Substitutions in a minibinder against a Chromobacterium DUF3304 domain-containing protein

The target is a DUF3304 domain-containing protein from Chromobacterium.

Target sequence: MTIEKRMPLLLLFATLLALTGCWEREPMNVPVASYNYTDHSVISIWVNKGWVGSVSYKQGGGSTCCVSLPYRYAPGTRITLDWDRYDCTVSNNECATKYKDKDWPIKRIHKVVEVPPYQAKDVAELQLAFLPNDEVRVYAESRGFRHVDHPSHKEFGTLLEWNRPLEGQWPKPNTTKPEASR

Starting binder sequence: SYQAELNSLMGKIFNKIKALGIEPHKLIRVNPPKIVRLLNEGKSVILKTEDGKKVIVDKDFEVEIV

The two are predicted to dock like this:
């Protein structure tokens, strides 16, 4: 067997090995952490039809397993989010007063939410931020909302905080002033 | 905490329901705080899907199809 025949065969095998090395990485299973910046307790949360717990009003940071995310982010990556909240006009306190020991009314909300770009090494959890007027934000992050580089700071131009008064008006996203992020 | 315990108990119940072939997110009128309260009072809870499948959850958090 000549050197010339061995060289083409080696190139063929190397090409085939490279093609097999292009397999998709398995999805990563990440905890879900819910953060409720509203006056209405969220009593049931489903991400991609999987139970991920509940979160009382003005509380958050506890995590529940798990959601499957693609290891490699692709544009248009989405989750389905279904949640139930108490349907009191203003707050849980209204329900406690009006209904006392009776069943409180519940509202189910369904949304399809895009996941912002991520790298797998930077994702410790999927964060759900419940906001007034049944708005929600999703972050695939390892940093808390207080971290200076958390994407929510740039998005809202301010820090999301537990004790911010709820008037149904949050700072609007800052779409004209990009901030550096790390 | 109460919230962490609620999430854990409901997660176990839903996993058992899923193991019986029922998708838990399709259950109607699910109220987890009420469910856990009734179970802690020693009562059983019937959960239903929109298409009429039923499960019973007992005080020991065991589930059966009805």
């Amino acid at each position: 067997m000549t050197i010339e025949k061995r060289m083409p065969l080696l190139l063929l095998f190397a090409t085939l090995l490279a093609l097999t090395g292009c397999w998709e990485r398995e999805p990563m299973n990440v905890p879900v952490a819910s953060y409720n910046y509203t006056d209405h307790s969220v009593i049931s949360i489903w991400v991609n039809k999987g139970w991920v717990g509940s979160v009382s009003y003005k509380q958050g940071g506890g995590s529940t397993c798990c959601v499957s995310l693609p290891y490699r982010y692709a544009p248009g990556t989405r989750i389905t989010l279904d949640w139930d909240r108490y349907d009191c006009t203003v707050s849980n306190n209204e329900c406690a007063t009006k209904y006392k020991d009776k069943d409180w009314p519940i509202k189910r909300i369904h949304k399809v939410v895009e996941v912002p770009p991520y790298q797998a090494k930077d994702v410790a959890e999927l964060q759900l931020a419940f906001l007034p007027n049944d708005e929600v934000r999703v972050y695939a992050e390892s940093r808390g909302f207080r971290h200076v580089d958390h994407p929510s700071h740039k998005e809202f131009g301010t820090l999301l905080e537990w004790n911010r008064p709820l008037e149904g008006q949050w700072p609007k996203p800052n779409t004209t002033k990009p901030e550096a992020s790390r | 905490s109460y919230q962490a315990e609620l999430n854990s108990l409901m997660g176990k119940i839903f996993n058992k329901i899923k193991a019986l072939g029922i998708e838990p997110h399709k259950l109607i009128r699910v109220n987890p705080p009420k469910i856990v309260r009734l179970l802690n009072e020693g009562k059983s809870v019937i959960l239903k899907t929109e298409d009429g499948k039923k499960v019973i959850v007992d005080k020991d958090f065991e589930v059966e199809i009805v």

Every structure and every effect on binding described here was computed from a model of the interface, not measured.

The first design, H25Y, ranked far better than the start. The binder's loop residue His25 had rested against the target's Trp46 and Lys49. Tyrosine kept those contacts and also reached target Asp82, forming a hydrogen bond. Its longer, hydroxyl-tipped side chain probably suited this mixed aromatic and polar patch, although binder Asn7 lost a backbone hydrogen bond to target Trp51. H25Y was carried forward.

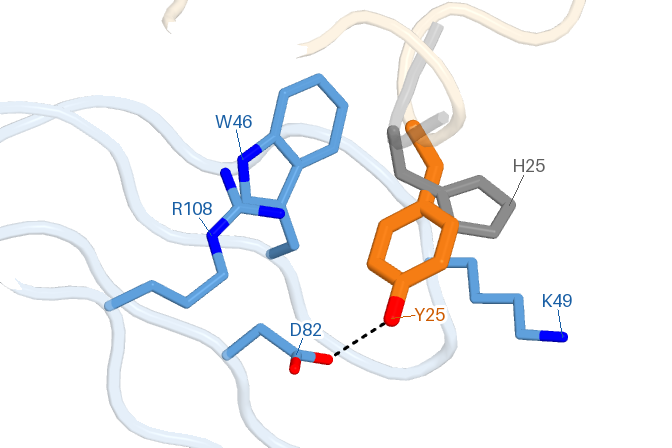
H25Y near target Trp46, Lys49, Asp82 and Arg108, with the old side chain gray, the new one orange and target residues blue. Each close-up shows one of several predicted models, with close polar atoms joined by dashes; the text counts only contacts that most of the models share.

Adding N31D improved predicted binding again. In the same binder loop, Asn31 had lain against target Ile106, whereas aspartate also met target Tyr86 and hydrogen-bonded to it. A carboxylate is a good acceptor for a tyrosine hydroxyl, which may explain the gain. Elsewhere, the backbone of binder Tyr25 gained a hydrogen bond to target Arg108, and binder Pro32 left target Trp51. This became the best design so far.

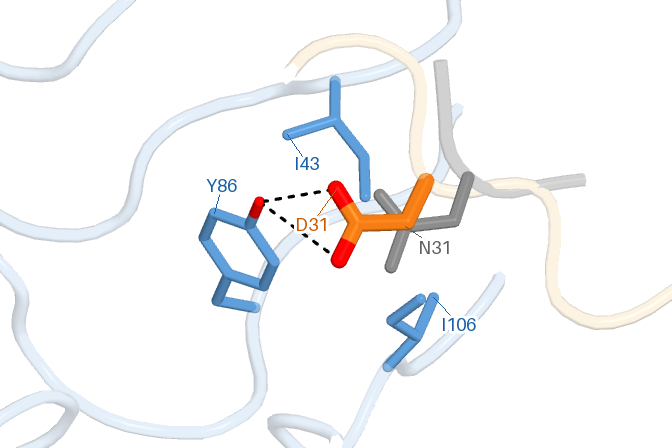
N31D with target Ile43, Tyr86 and Ile106.

K34Q was expected to reduce affinity. Lys34, in the binder's second helix, had formed a salt bridge with target Asp103. Glutamine still hydrogen-bonded to that aspartate, but a neutral amide apparently could not replace the attraction between opposite charges. Lysine stayed.

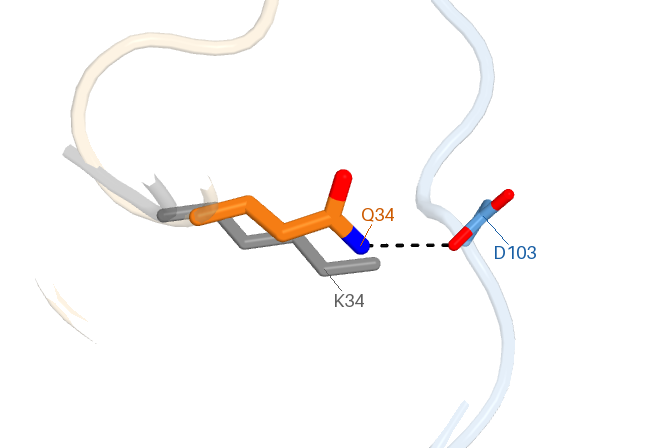
K34Q beside target Asp103.

The combination of K12M, R29N and I35V ranked better. Binder positions 12 and 35, in the first and second helices, had no lasting target contact before or after. In the loop, Arg29 had hydrogen-bonded to the backbone of target Trp104, while asparagine only grazed Ile106. Target Arg182 now formed a salt bridge with binder Asp31 and touched Pro33, though it also lay near the binder's positive Arg37. The new bridge may have helped, but no single substitution could be credited. All three joined the best design so far.

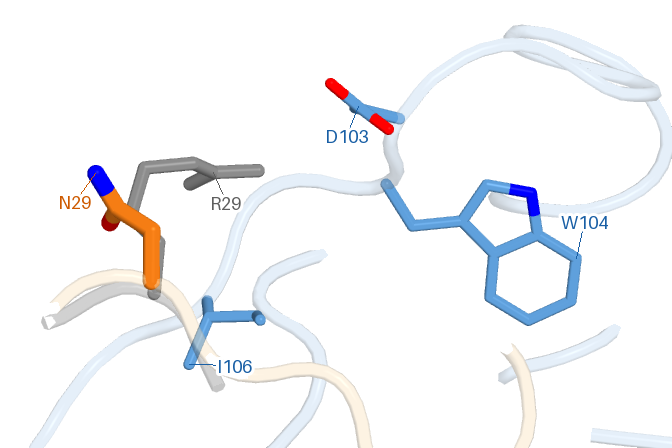
R29N with target Asp103, Trp104 and Ile106.

Predicted binding fell with V30F. The binder's Val30 had only brushed target Ile43 and Ile106, and phenylalanine added no more than a light touch on Ser44. Meanwhile, the backbone hydrogen bond from binder Tyr25 to target Arg108 disappeared. The bulky ring may have disturbed the loop without finding a useful surface, and valine was retained.

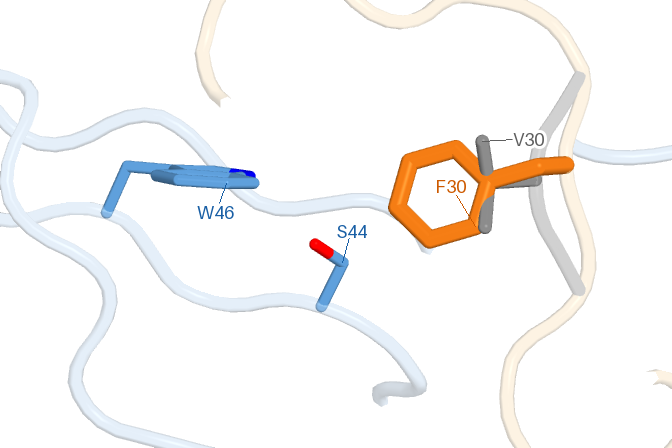
V30F near target Ser44 and Trp46.

N7Q also ranked worse than the best design so far. From the binder's first helix, Asn7 had sat against target Trp51 and Gly53 and hydrogen-bonded to both the backbone and side chain of Ser54. Glutamine kept Gly53 but bonded to Thr64 instead, and binder Gln3 lost its hold on target Val55 and Ser56. One extra methylene seemed to carry the amide past its preferred partner, so Asn7 remained.

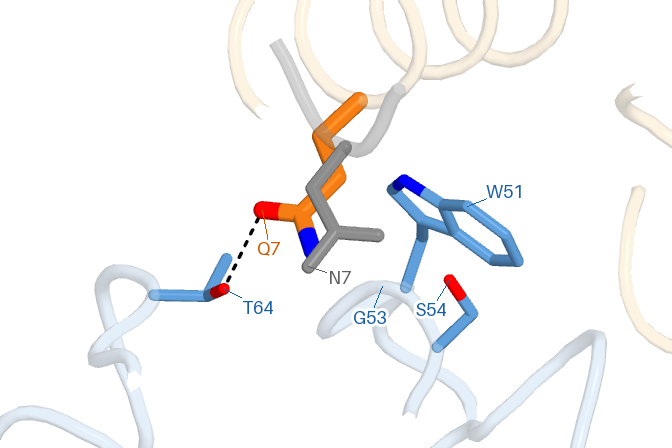
N7Q among target Trp51, Gly53, Ser54 and Thr64.

Together, N7G, M10L and Y25E greatly reduced predicted binding and were discarded. The modelled placement was too uncertain to describe new contacts. Glycine removed the amide that had bonded to target Ser54, leucine replaced the flexible methionine lying on target Trp51, and glutamate put a negative charge where tyrosine had bonded to the target's acidic Asp82. Any of these could have contributed.

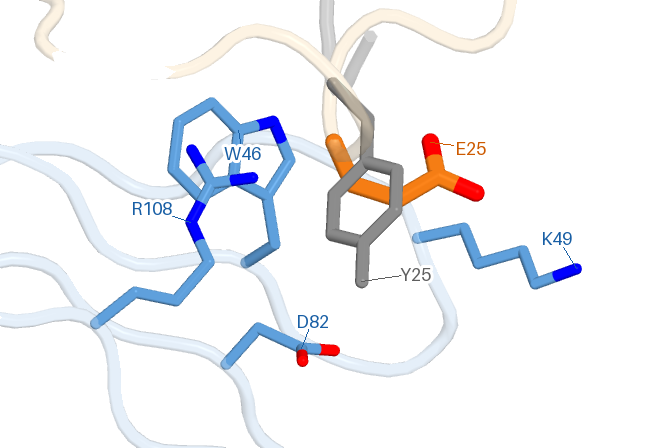
Y25E with target Trp46, Lys49, Asp82 and Arg108.

The D31Y design ranked worse. Tyrosine spread across target Tyr86, Asp103, Trp104 and Ile106 and hydrogen-bonded to the Trp104 backbone, but it gave up the aspartate's hydrogen bond to Tyr86 and salt bridge with Arg182. Binder Asn7 regained its backbone bond to target Trp51, while Gln3 and Pro33 lost contacts. Broader packing apparently did not compensate for the carboxylate, and Asp31 stayed.

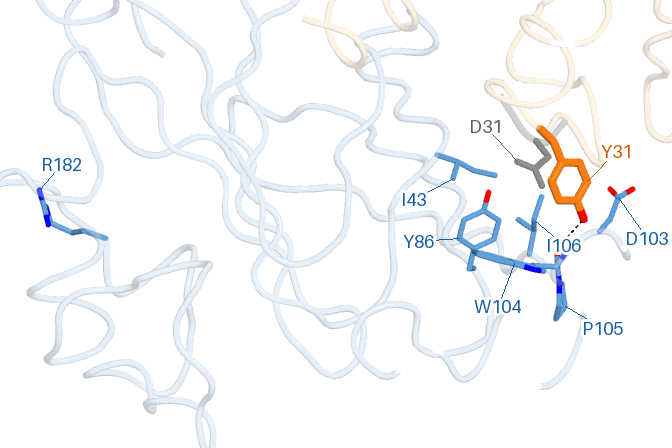
D31Y with target Ile43, Tyr86, Asp103, Trp104, Pro105, Ile106 and Arg182.

Q3K was expected to weaken binding. Near the start of the binder's first helix, Gln3 had hydrogen-bonded to the backbones and side chains of target Ser54 and Ser56 and leaned on Val55. Lysine merely skimmed Ser56, and binder Pro33 lost target Ile43. An amide both donates and accepts hydrogen bonds, whereas lysine's amine only donates, which probably mattered here. Glutamine was kept.

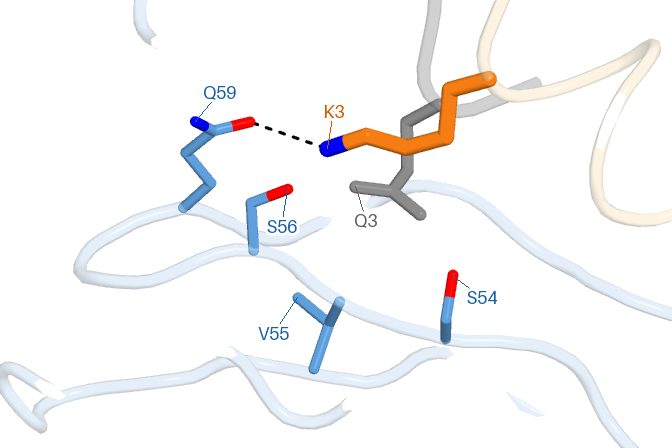
Q3K near target Ser54, Val55, Ser56 and Gln59.

With D31F, the design ranked far worse. Phenylalanine lay against target Tyr86 but could neither hydrogen-bond to it nor pair with Arg182. Binder Asn7 again recovered its backbone bond to target Trp51, while Gln3 lost Val55 and Ser56. Both aromatic replacements thus fared worse than aspartate, and the larger drop here may reflect the absence of any polar group on the ring. Asp31 was retained.

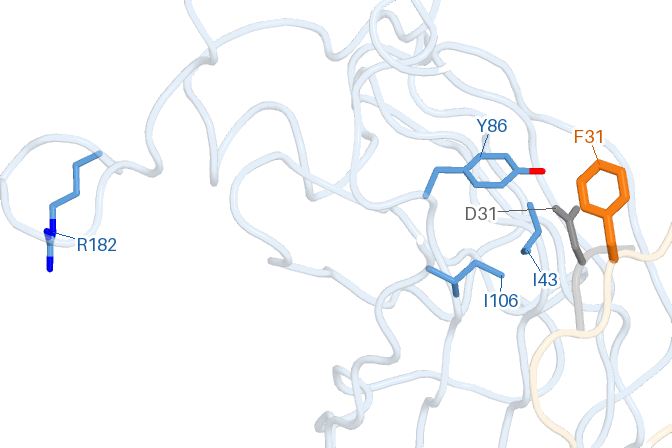
D31F with target Ile43, Tyr86, Ile106 and Arg182.

Combining F14H, Y25G and L27F was predicted to reduce affinity sharply, and no reliable binding arrangement emerged. In the binder's first helix, Phe14 had nestled against target Trp46 and Trp51, a surface probably less suited to polar histidine. Glycine removed the Tyr25 side chain altogether, and phenylalanine enlarged a loop residue that had scarcely reached target Arg108. Their separate effects were unknown, and none was kept.

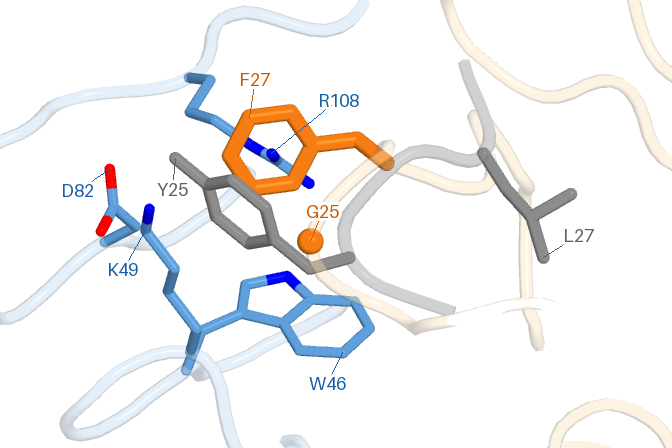
Y25G and L27F, laid onto the earlier design's pose, with target Trp46, Lys49, Asp82 and Arg108.

P24F, N29Y and D31N together also ranked far worse, leaving the binder's position uncertain. Pro24 had touched target Trp46 and may have stiffened the binder loop, Asn29 had made only glancing contact with target Ile106, and Asp31 had supplied the charge that paired with target Arg182. A reshaped loop or the lost charge could explain the drop. The best design so far was unchanged.

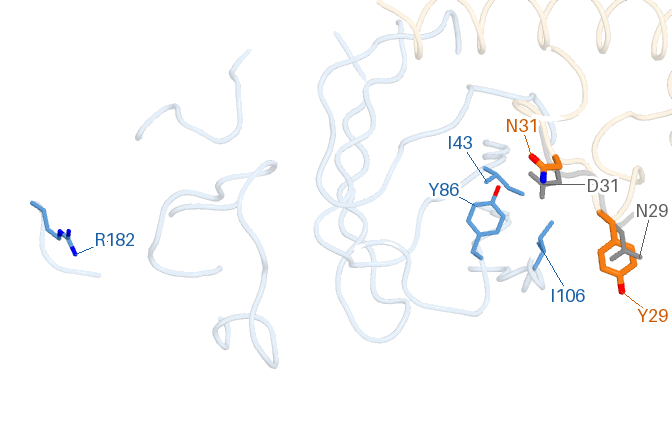
D31N and N29Y near target Ile43, Tyr86, Ile106 and Arg182.

Predicted binding was much reduced by Q3A, F14L and N29D. Alanine made none of Gln3's contacts with target Ser54, Val55 and Ser56. Leucine still reached target Trp51 but missed Trp46, and aspartate, like asparagine, hardly met Ile106. Binder Asp31 also lost its salt bridge, and Pro33 left target Ile43. These scattered losses plausibly added up, and the set was dropped.

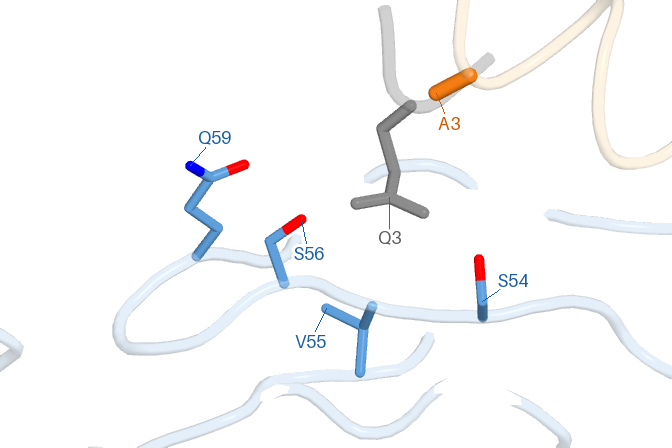
Q3A with target Ser54, Val55, Ser56 and Gln59.

P33R ranked worse and was not adopted. Near the start of the binder's second helix, Pro33 had fitted against target Ile43 and Arg182. Arginine hydrogen-bonded to target Ser56 instead. Binder Asn7, Asp31 and Lys34 each gained contact, so the contacts alone did not explain the result. Proline's compact, rigid ring may simply have suited this position better.

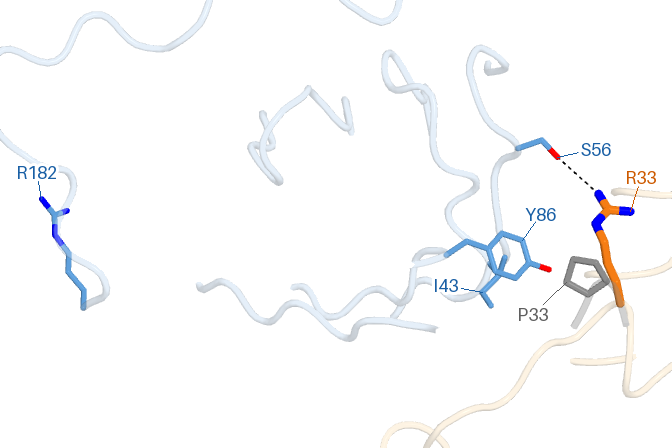
P33R among target Ile43, Ser56, Tyr86 and Arg182.

The design with Y2S, Q3H and K34D was expected to reduce affinity greatly. Serine lost binder Tyr2's faint contacts with target Ser56 and Ser181. Histidine kept contact with target Ser54, including the bond to its backbone, but lost Val55 and Ser56. Aspartate replaced the salt bridge to target Asp103 with a like-charge encounter. The binder shifted, and its Pro33 left target Ile43 and Arg182. Repulsion was a plausible contributor, though it was not isolated, and none of the substitutions was retained.

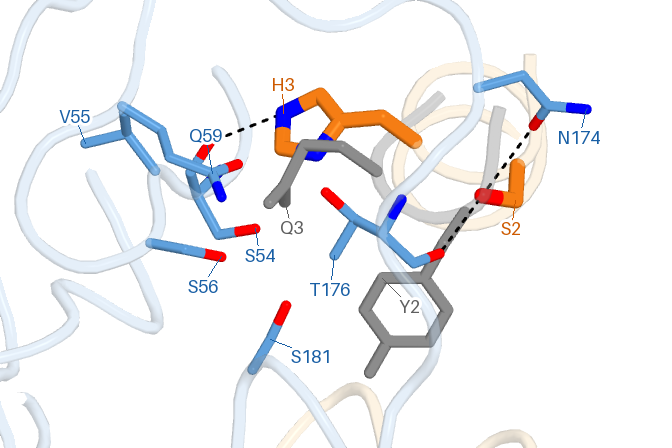
Q3H and Y2S with target Ser54, Val55, Ser56, Gln59, Asn174, Thr176 and Ser181.

The best design overall carried K12M, H25Y, R29N, N31D and I35V. It ranked far better than the start, and its interface was predicted with confidence.

Final binder sequence: SYQAELNSLMGMIFNKIKALGIEPYKLINVDPPKVVRLLNEGKSVILKTEDGKKVIVDKDFEVEIV

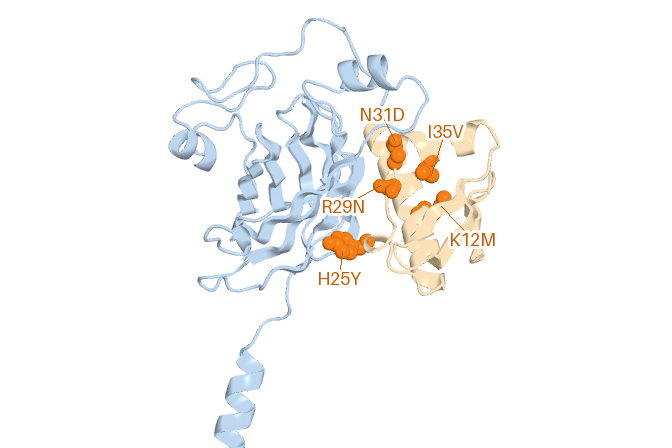
The whole final complex, with the target pale blue, the binder pale orange and side chains that differ from the start as orange spheres.

Against this target, the predictions favored amides along the binder's first helix: glutamine at position 3 for target Ser54 and Ser56, and the shorter asparagine at 7 for Ser54. Binder Met10, Phe14 and Pro24 covered the target's Trp46 and Trp51 patch, suggesting a need for nonpolar side chains, although none was changed alone. The clearest gain came from tyrosine at binder position 25, which combined ring packing on target Trp46 with a hydrogen bond to Asp82. Aspartate was favored at 31, facing target Tyr86 and Arg182, proline at 33, against target Ile43, and positively charged lysine at 34, opposite target Asp103.

The predictions argued against bulky aromatics at binder positions 30 and 31, long basic side chains at 3 and 33, a longer amide at 7, and loss of the charge at 34. Acidic residues facing target Asp82 or Asp103 also looked unfavorable, though they appeared only in combinations.